# Side-chain changes in a nanobody against a Perkinsus marinus protein

The target was a putative membrane-associated progesterone receptor from Perkinsus marinus.

Target sequence: MTIPTKAGWTAAELSAYDGSNDTPILIGVKGKVYNVWTRPDFYGPGGGYHVFAGRDASRLLAKGILDEADDNGEELNKHELEQLDDWAQMFESKYPYVGTLAE

Starting nanobody sequence: QVQLVESGGGLVQAGGSLRLSCAASGADFGSLSMTWFRQAPGKEREFVAAVYKIGGGTTYLPSVKGRFTISRDNAKNTVYLQMSSLKPEDTAVYYCGGTSSSLVFLRSAIQYWGQGTQVTVSS

This is the structural model for those sequences.
Amino acid sequence: MTIPTKAGWTAAELSAYDGSNDTPILIGVKGKVYNVWTRPDFYGPGGGYHVFAGRDASRLLAKGILDEADDNGEELNKHELEQLDDWAQMFESKYPYVGTLAE
Amino acid sequence: QVQLVESGGGLVQAGGSLRLSCAASGADFGSLSMTWFRQAPGKEREFVAAVYKIGGGTTYLPSVKGRFTISRDNAKNTVYLQMSSLKPEDTAVYYCGGTSSSLVFLRSAIQYWGQGTQVTVSS
């Protein structure tokens, strides 16, 4: 299933694409949105990294948070920004780009 | 040649504790993020905990957070996993891993692996 490239994916729009009911799985990383359809074992329902599906995952990836409840809202520090850059490069290299995050 | 050697595994009753060690040689240890994965019979190797390279923090699998503590001793080129409140579900071969990246919970990004150490938790 292909997803057309779209500018300005909102949080509400992304939340529909978490792999539930066989939807595509979209993840926002550093202002961009990727389709991770090839790894439903990771990102789909029941997968160990499903916490990232259907959302802007930038903060969780940067901070290494695998349980959303652990995000206390603090700003990303220098090391966390560098970690996010590594994740962004990985997503860009491995998964189809399908647009930008709103705002 | 980077080599990682785990130790400290064994048989322990539920509720007990173990401390795993992973000694690294042949690498600039401070430039590596160090990680622990585990593999139960019939399952894929899964992330447990990581300590980022110098200046970073730690990350834990949610089911072990509060029970397991990862730490590193850069003077001894060693990473530790202190496990407490062990459950039968923690039974697995535990693997030490190392990577020069920040992709610490992604198995495919791990560049170096140890041979593993068995942890068996009896009920």

All structures and binding outcomes described here were computed, not measured.

## 1. S102T

In the binder's CDR3 loop, Ser102 lay against the target's helical residues Gln83 and Asp86, hydrogen-bonding to Asp86 through both backbone and side chain. Against the starting design, the S102T variant lost on predicted affinity. Threonine kept the Gln83 contact and side-chain bond but lost the backbone bond and packing with Asp86. Its extra methyl group may have fitted poorly, although contacts also shifted elsewhere.

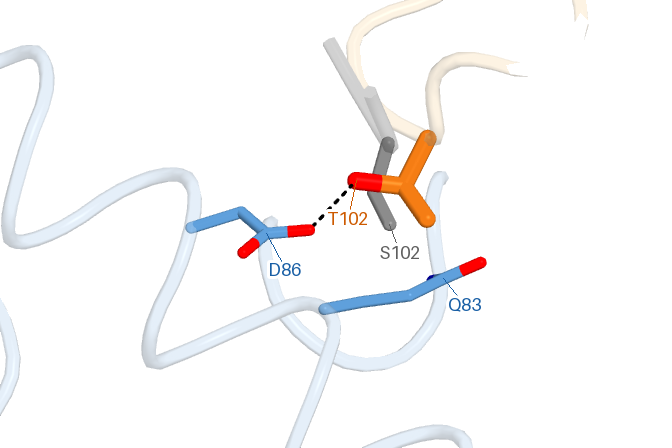
S102T beside target Gln83 and Asp86, with the old side chain gray, the new one orange and target residues blue. Here and below, any dashes link polar atoms that lie close in one sampled model; only those that persist from model to model count as bonds in the text.

## 2. S101I

The neighboring binder residue, Ser101, only grazed target Asp86. The S101I variant was compared with the starting design, and its predicted binding was judged far worse. No reliable binding arrangement emerged. So faint a contact did not explain the loss, though a branched side chain may have distorted the loop.

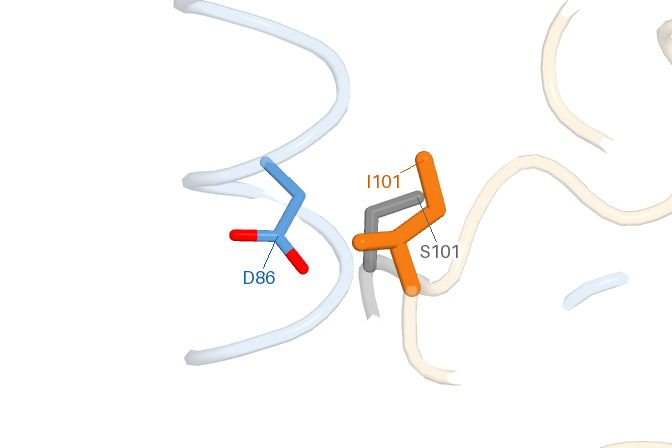
S101I beside target Asp86.

## 3. L106S

Leu106 of CDR3 rested against the target's Phe42 and Trp87. The L106S variant was modelled as a far weaker binder than the starting design. It could not be placed with confidence, probably because small, polar serine could not cover these aromatic rings as leucine had.

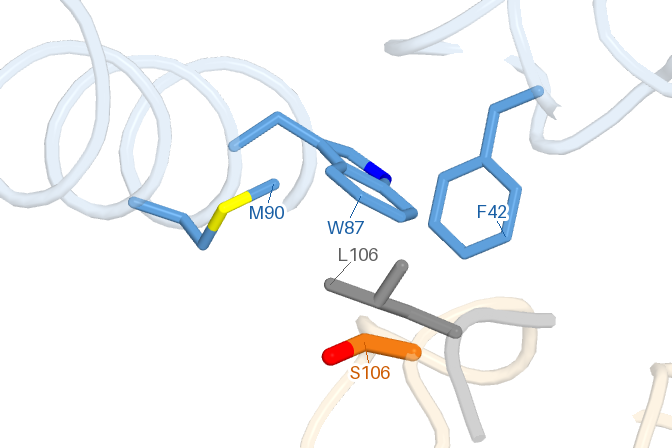
L106S with target Phe42, Trp87 and Met90.

## 4. S31G+S102T

Ser31 in CDR1 had no lasting target contact, whereas binder Ser102 engaged target Gln83 and Asp86. In the predictions, the binder bearing S31G+S102T greatly underperformed the starting design. Its position on the target was uncertain. Since S102T alone had cost less, glycine seemed to add harm in this pairing, perhaps by loosening CDR1.

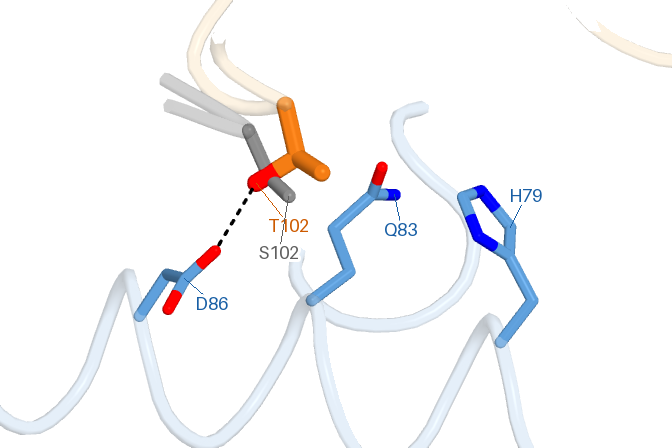
S102T with target His79, Gln83 and Asp86.

## 5. Y52H+G55V

In CDR2, Tyr52 touched target Gln83, and the backbone of Gly55 hydrogen-bonded to target His79. Y52H+G55V was predicted to reduce affinity sharply relative to the starting design. No dependable complex was obtained. Valine may have strained a turn suited to glycine, but its effect could not be separated from that of histidine.

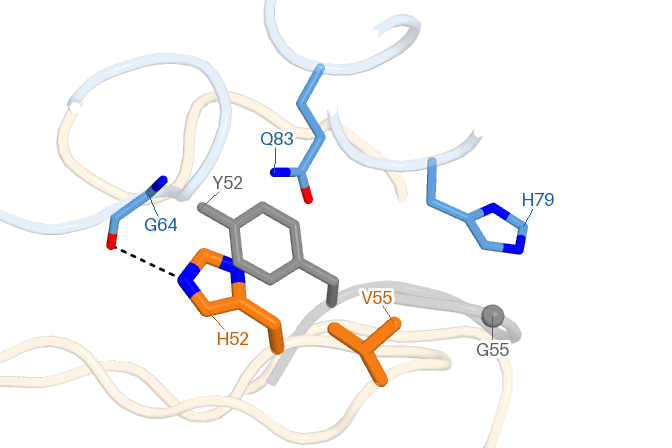
Y52H+G55V with target Gly64, His79 and Gln83.

## 6. Y52Q+L103P

Binder Tyr52 met target Gln83, while Leu103 of CDR3 spanned target Asp86, Trp87 and Met90. Against the starting design, the Y52Q+L103P variant lost on computed affinity. Glutamine still reached Gln83, but proline touched only Trp87. Reduced coverage of the helix was a plausible cause, though neither change was tested alone.

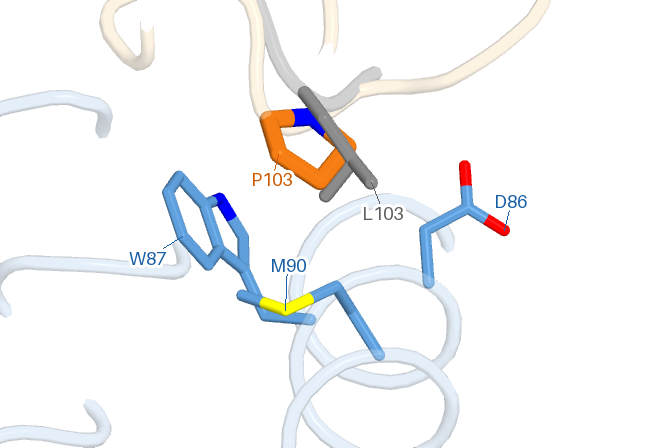
L103P with target Asp86, Trp87 and Met90.

## 7. S102E

Glutamate replaced binder Ser102, the hydrogen-bond partner of target Asp86. When the S102E variant was weighed against the starting design, its predicted binding was far worse. It had no well-defined placement. A longer, negatively charged side chain probably both crowded the helix and repelled Asp86.

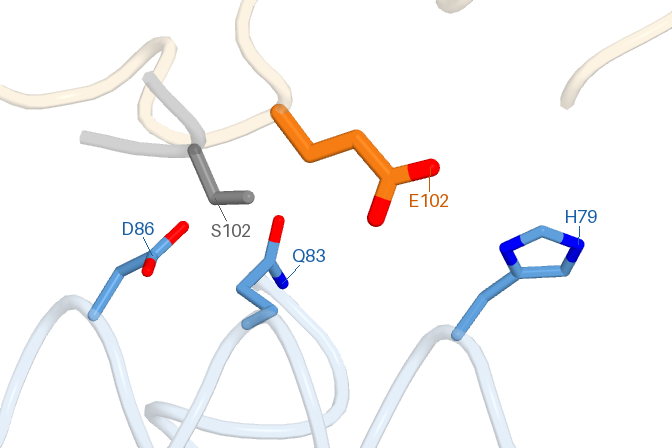
S102E with target His79, Gln83 and Asp86.

## 8. Y52R+S102I

Binder Tyr52 and Ser102 both touched target Gln83, and the serine also bonded to Asp86. The Y52R+S102I variant was expected to be a much weaker binder than the starting design. Its contacts could not be assigned reliably. Isoleucine added bulk and removed the hydroxyl that served Asp86, a likely penalty to which arginine may have added.

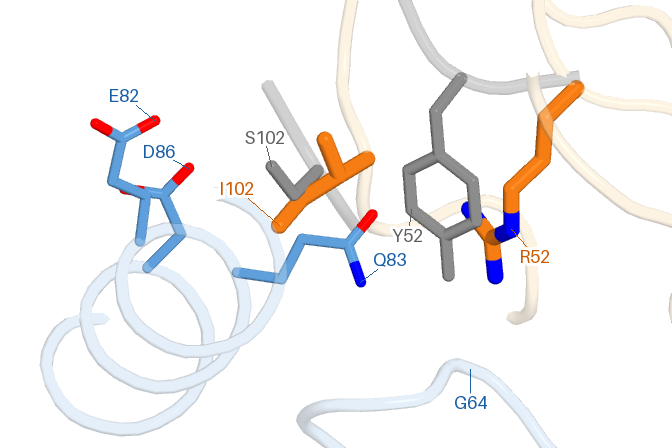
Y52R+S102I with target Gly64, Glu82, Gln83 and Asp86.

## 9. G56Q+V104Y

Gly56 of CDR2 brushed target His79 and Gln83, and Val104 of CDR3 made no persistent contact. The binder bearing G56Q+V104Y underperformed the starting design in predicted binding. Gln56 found no steady partner, and Tyr104 only skimmed target Gly64. Binder Lys65 gained a salt bridge to target Asp67, but target Asp86 lost its contact with binder Leu103 and its bond to the Ser102 backbone. Either change may have displaced CDR3.

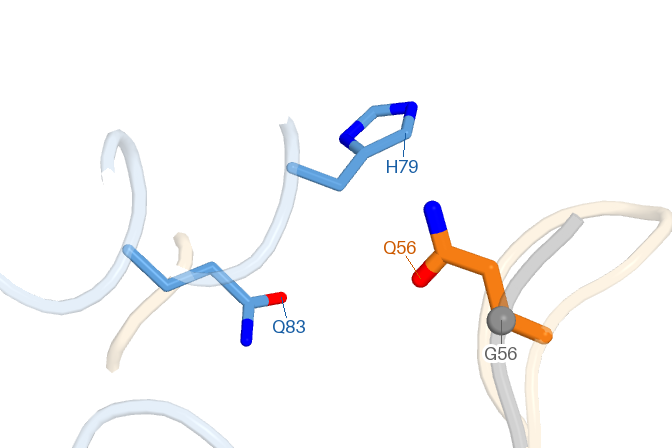
G56Q with target His79 and Gln83, the old binder overlaid on the new pose.

## 10. L103V+F105D

Binder Leu103 covered target Asp86, Trp87 and Met90. Nearby in CDR3, Phe105 sat among target Tyr49, Phe52, Leu66 and Trp87, its backbone hydrogen-bonded to Tyr49. Compared with the starting design, L103V+F105D was predicted to reduce affinity greatly. No convincing arrangement was found. Burying a charged aspartate in this hydrophobic pocket was probably costly, although the shorter valine may have contributed.

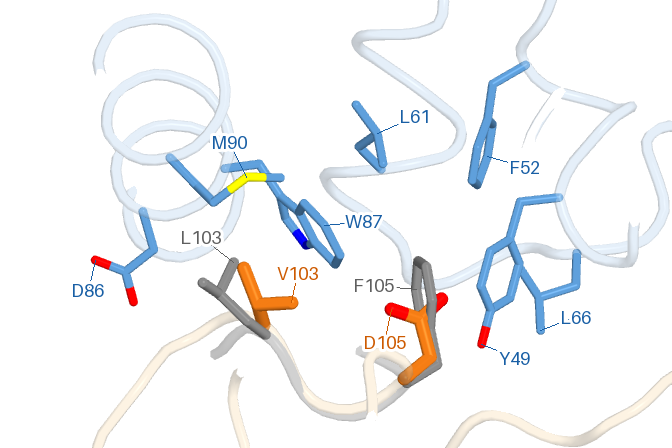
L103V+F105D overlaid on the earlier design's pose, with target Tyr49, Phe52, Leu61, Leu66, Asp86, Trp87 and Met90.

## 11. F105L

Leucine replaced binder Phe105 in the pocket formed by target Tyr49, Phe52, Leu66 and Trp87. Against the starting design, the F105L variant won on predicted affinity and became the best design so far. Leucine retained those contacts and the backbone bond to Tyr49, and its smaller size may have let the binder settle more favorably.

Elsewhere, binder Glu44 gained a salt bridge to target Arg39, binder Phe47 reached target Tyr49, and binder Tyr52 left target Gln83 to hydrogen-bond with the backbone of Gly64. Binder Pro62 lost contact with target Asp67, and Ser102 lost its backbone bond to target Asp86, which was therefore apparently dispensable.

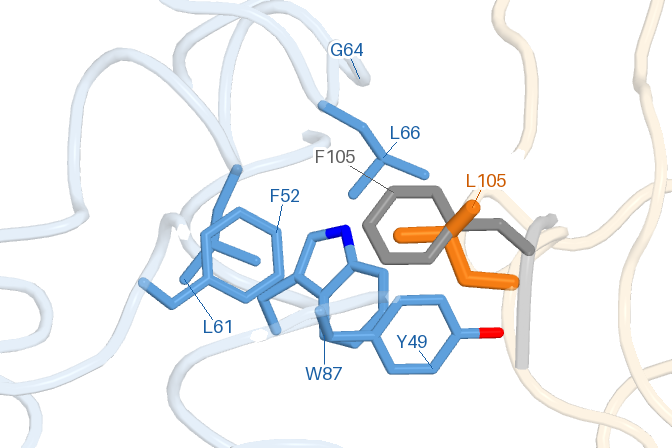
F105L with target Tyr49, Phe52, Leu61, Gly64, Leu66 and Trp87.

## 12. L103Y

With F105L carried forward, binder Leu103 still lay across target Asp86, Trp87 and Met90. The L103Y variant was assessed against the best design so far, and its computed binding was judged far worse. It gave no trustworthy complex, suggesting that the large, rigid ring did not fit where leucine had.

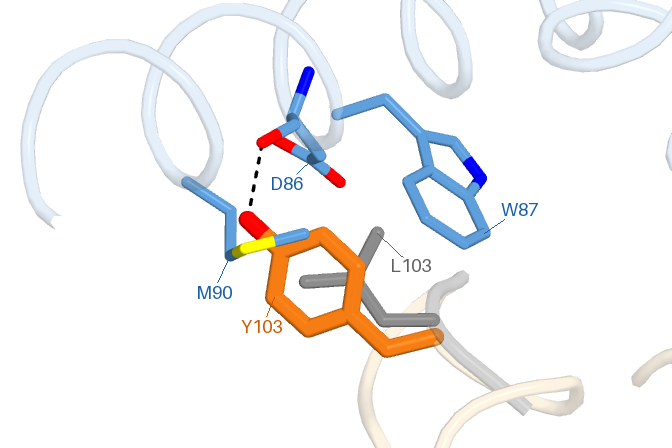
L103Y with target Asp86, Trp87 and Met90.

## 13. Y52I

Binder Tyr52 now leaned on target Gly64 and hydrogen-bonded to its backbone. The Y52I variant was predicted to be a far weaker binder than the best design so far. Its placement remained unresolved. Short, branched and nonpolar, isoleucine probably could neither reach nor bond to this target loop.

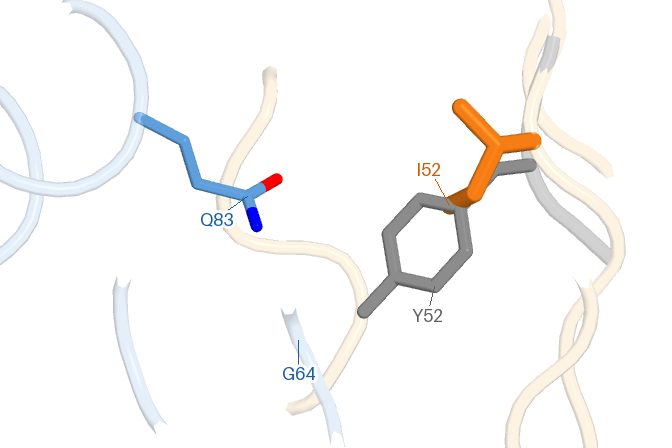
Y52I with target Gly64 and Gln83.

## 14. S33N+S108E

Neither Ser33 in CDR1 nor Ser108 in CDR3 touched the target consistently. The binder bearing S33N+S108E outperformed the best design so far in predicted binding, and both changes were kept alongside F105L. Asn33 remained without a steady partner, whereas Glu108 formed a salt bridge with target Lys94. That charge pair was the likelier source of the gain, but no variant isolated it.

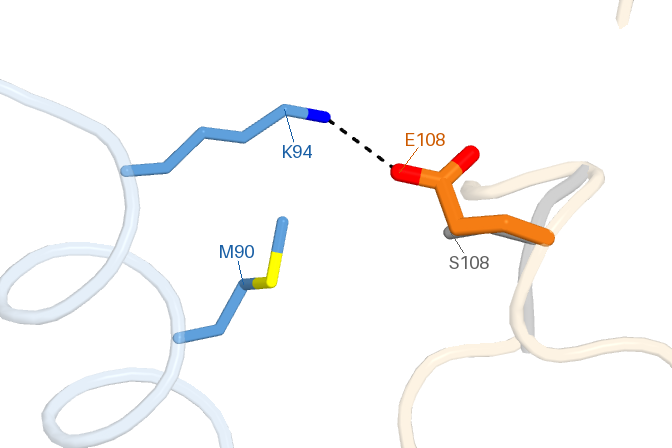
S108E with target Met90 and Lys94.

## 15. S102H+L105F

Binder Ser102 touched target Gln83 and bonded to Asp86, while binder Leu105 occupied the hydrophobic pocket. S102H+L105F, compared with the best design so far, was predicted to reduce affinity steeply. Histidine kept only the Gln83 contact. Phenylalanine retained the pocket contacts and added target Gly64 and Ile65, so wider contact did not ensure a better design. Losing Asp86 and reversing F105L probably both contributed.

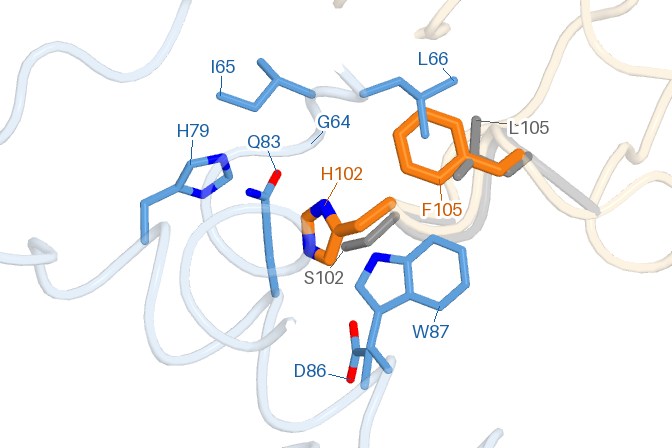
S102H+L105F with target Gly64, Ile65, Leu66, His79, Gln83, Asp86 and Trp87.

## 16. S102W+L103R

Together, binder Ser102 and Leu103 covered target Gln83, Asp86, Trp87 and Met90. Against the best design so far, the S102W+L103R variant lost heavily on predicted affinity. No secure binding mode emerged. Tryptophan may have been too large for the serine site, and arginine too polar for the surface of Trp87 and Met90; their separate effects were unknown.

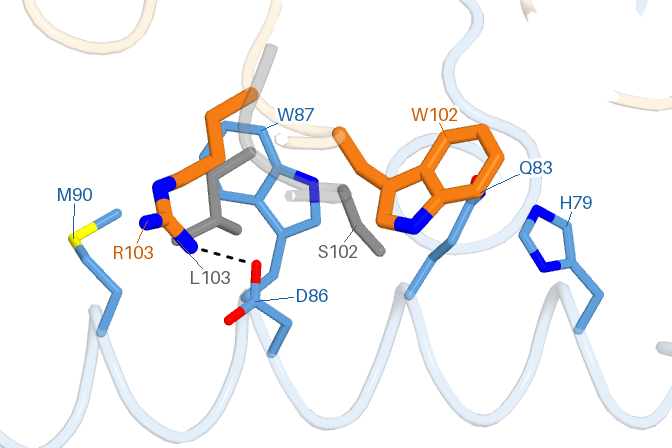
S102W+L103R with target His79, Gln83, Asp86, Trp87 and Met90.

## The resulting design and the target's preferences

The best design overall carried S33N+F105L+S108E and was predicted to bind far better than the starting nanobody.

Final sequence: QVQLVESGGGLVQAGGSLRLSCAASGADFGSLNMTWFRQAPGKEREFVAAVYKIGGGTTYLPSVKGRFTISRDNAKNTVYLQMSSLKPEDTAVYYCGGTSSSLVLLREAIQYWGQGTQVTVSS

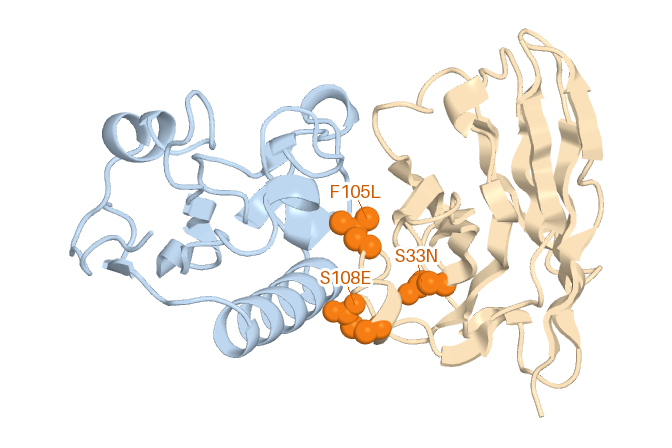
The whole final complex, with the target pale blue, the binder pale orange and the side chains changed by S33N+F105L+S108E as orange spheres.

The predictions favored a hydrophobic center built from CDR3 leucines. Leu105 suited the target pocket of Tyr49, Phe52, Leu66 and Trp87 better than phenylalanine did, while binder Leu103 and Leu106 covered target Trp87 and Met90. Beside them, binder position 102 was best served by a small hydrogen-bonding serine facing target Asp86, and position 52 by a tyrosine reaching the backbone of target Gly64.

Complementary charges surrounded this center in the favored design: binder Glu108 paired with target Lys94, binder Glu44 with target Arg39, and binder Lys65 with target Asp67 and Asp70. Framework Phe47 added packing against target Tyr49 and Leu66.

The predictions disfavored isoleucine at binder positions 52 and 101, added bulk or negative charge at 102, tyrosine at 103 and serine at 106. Paired changes also argued, less directly, against charged side chains at 103 and 105.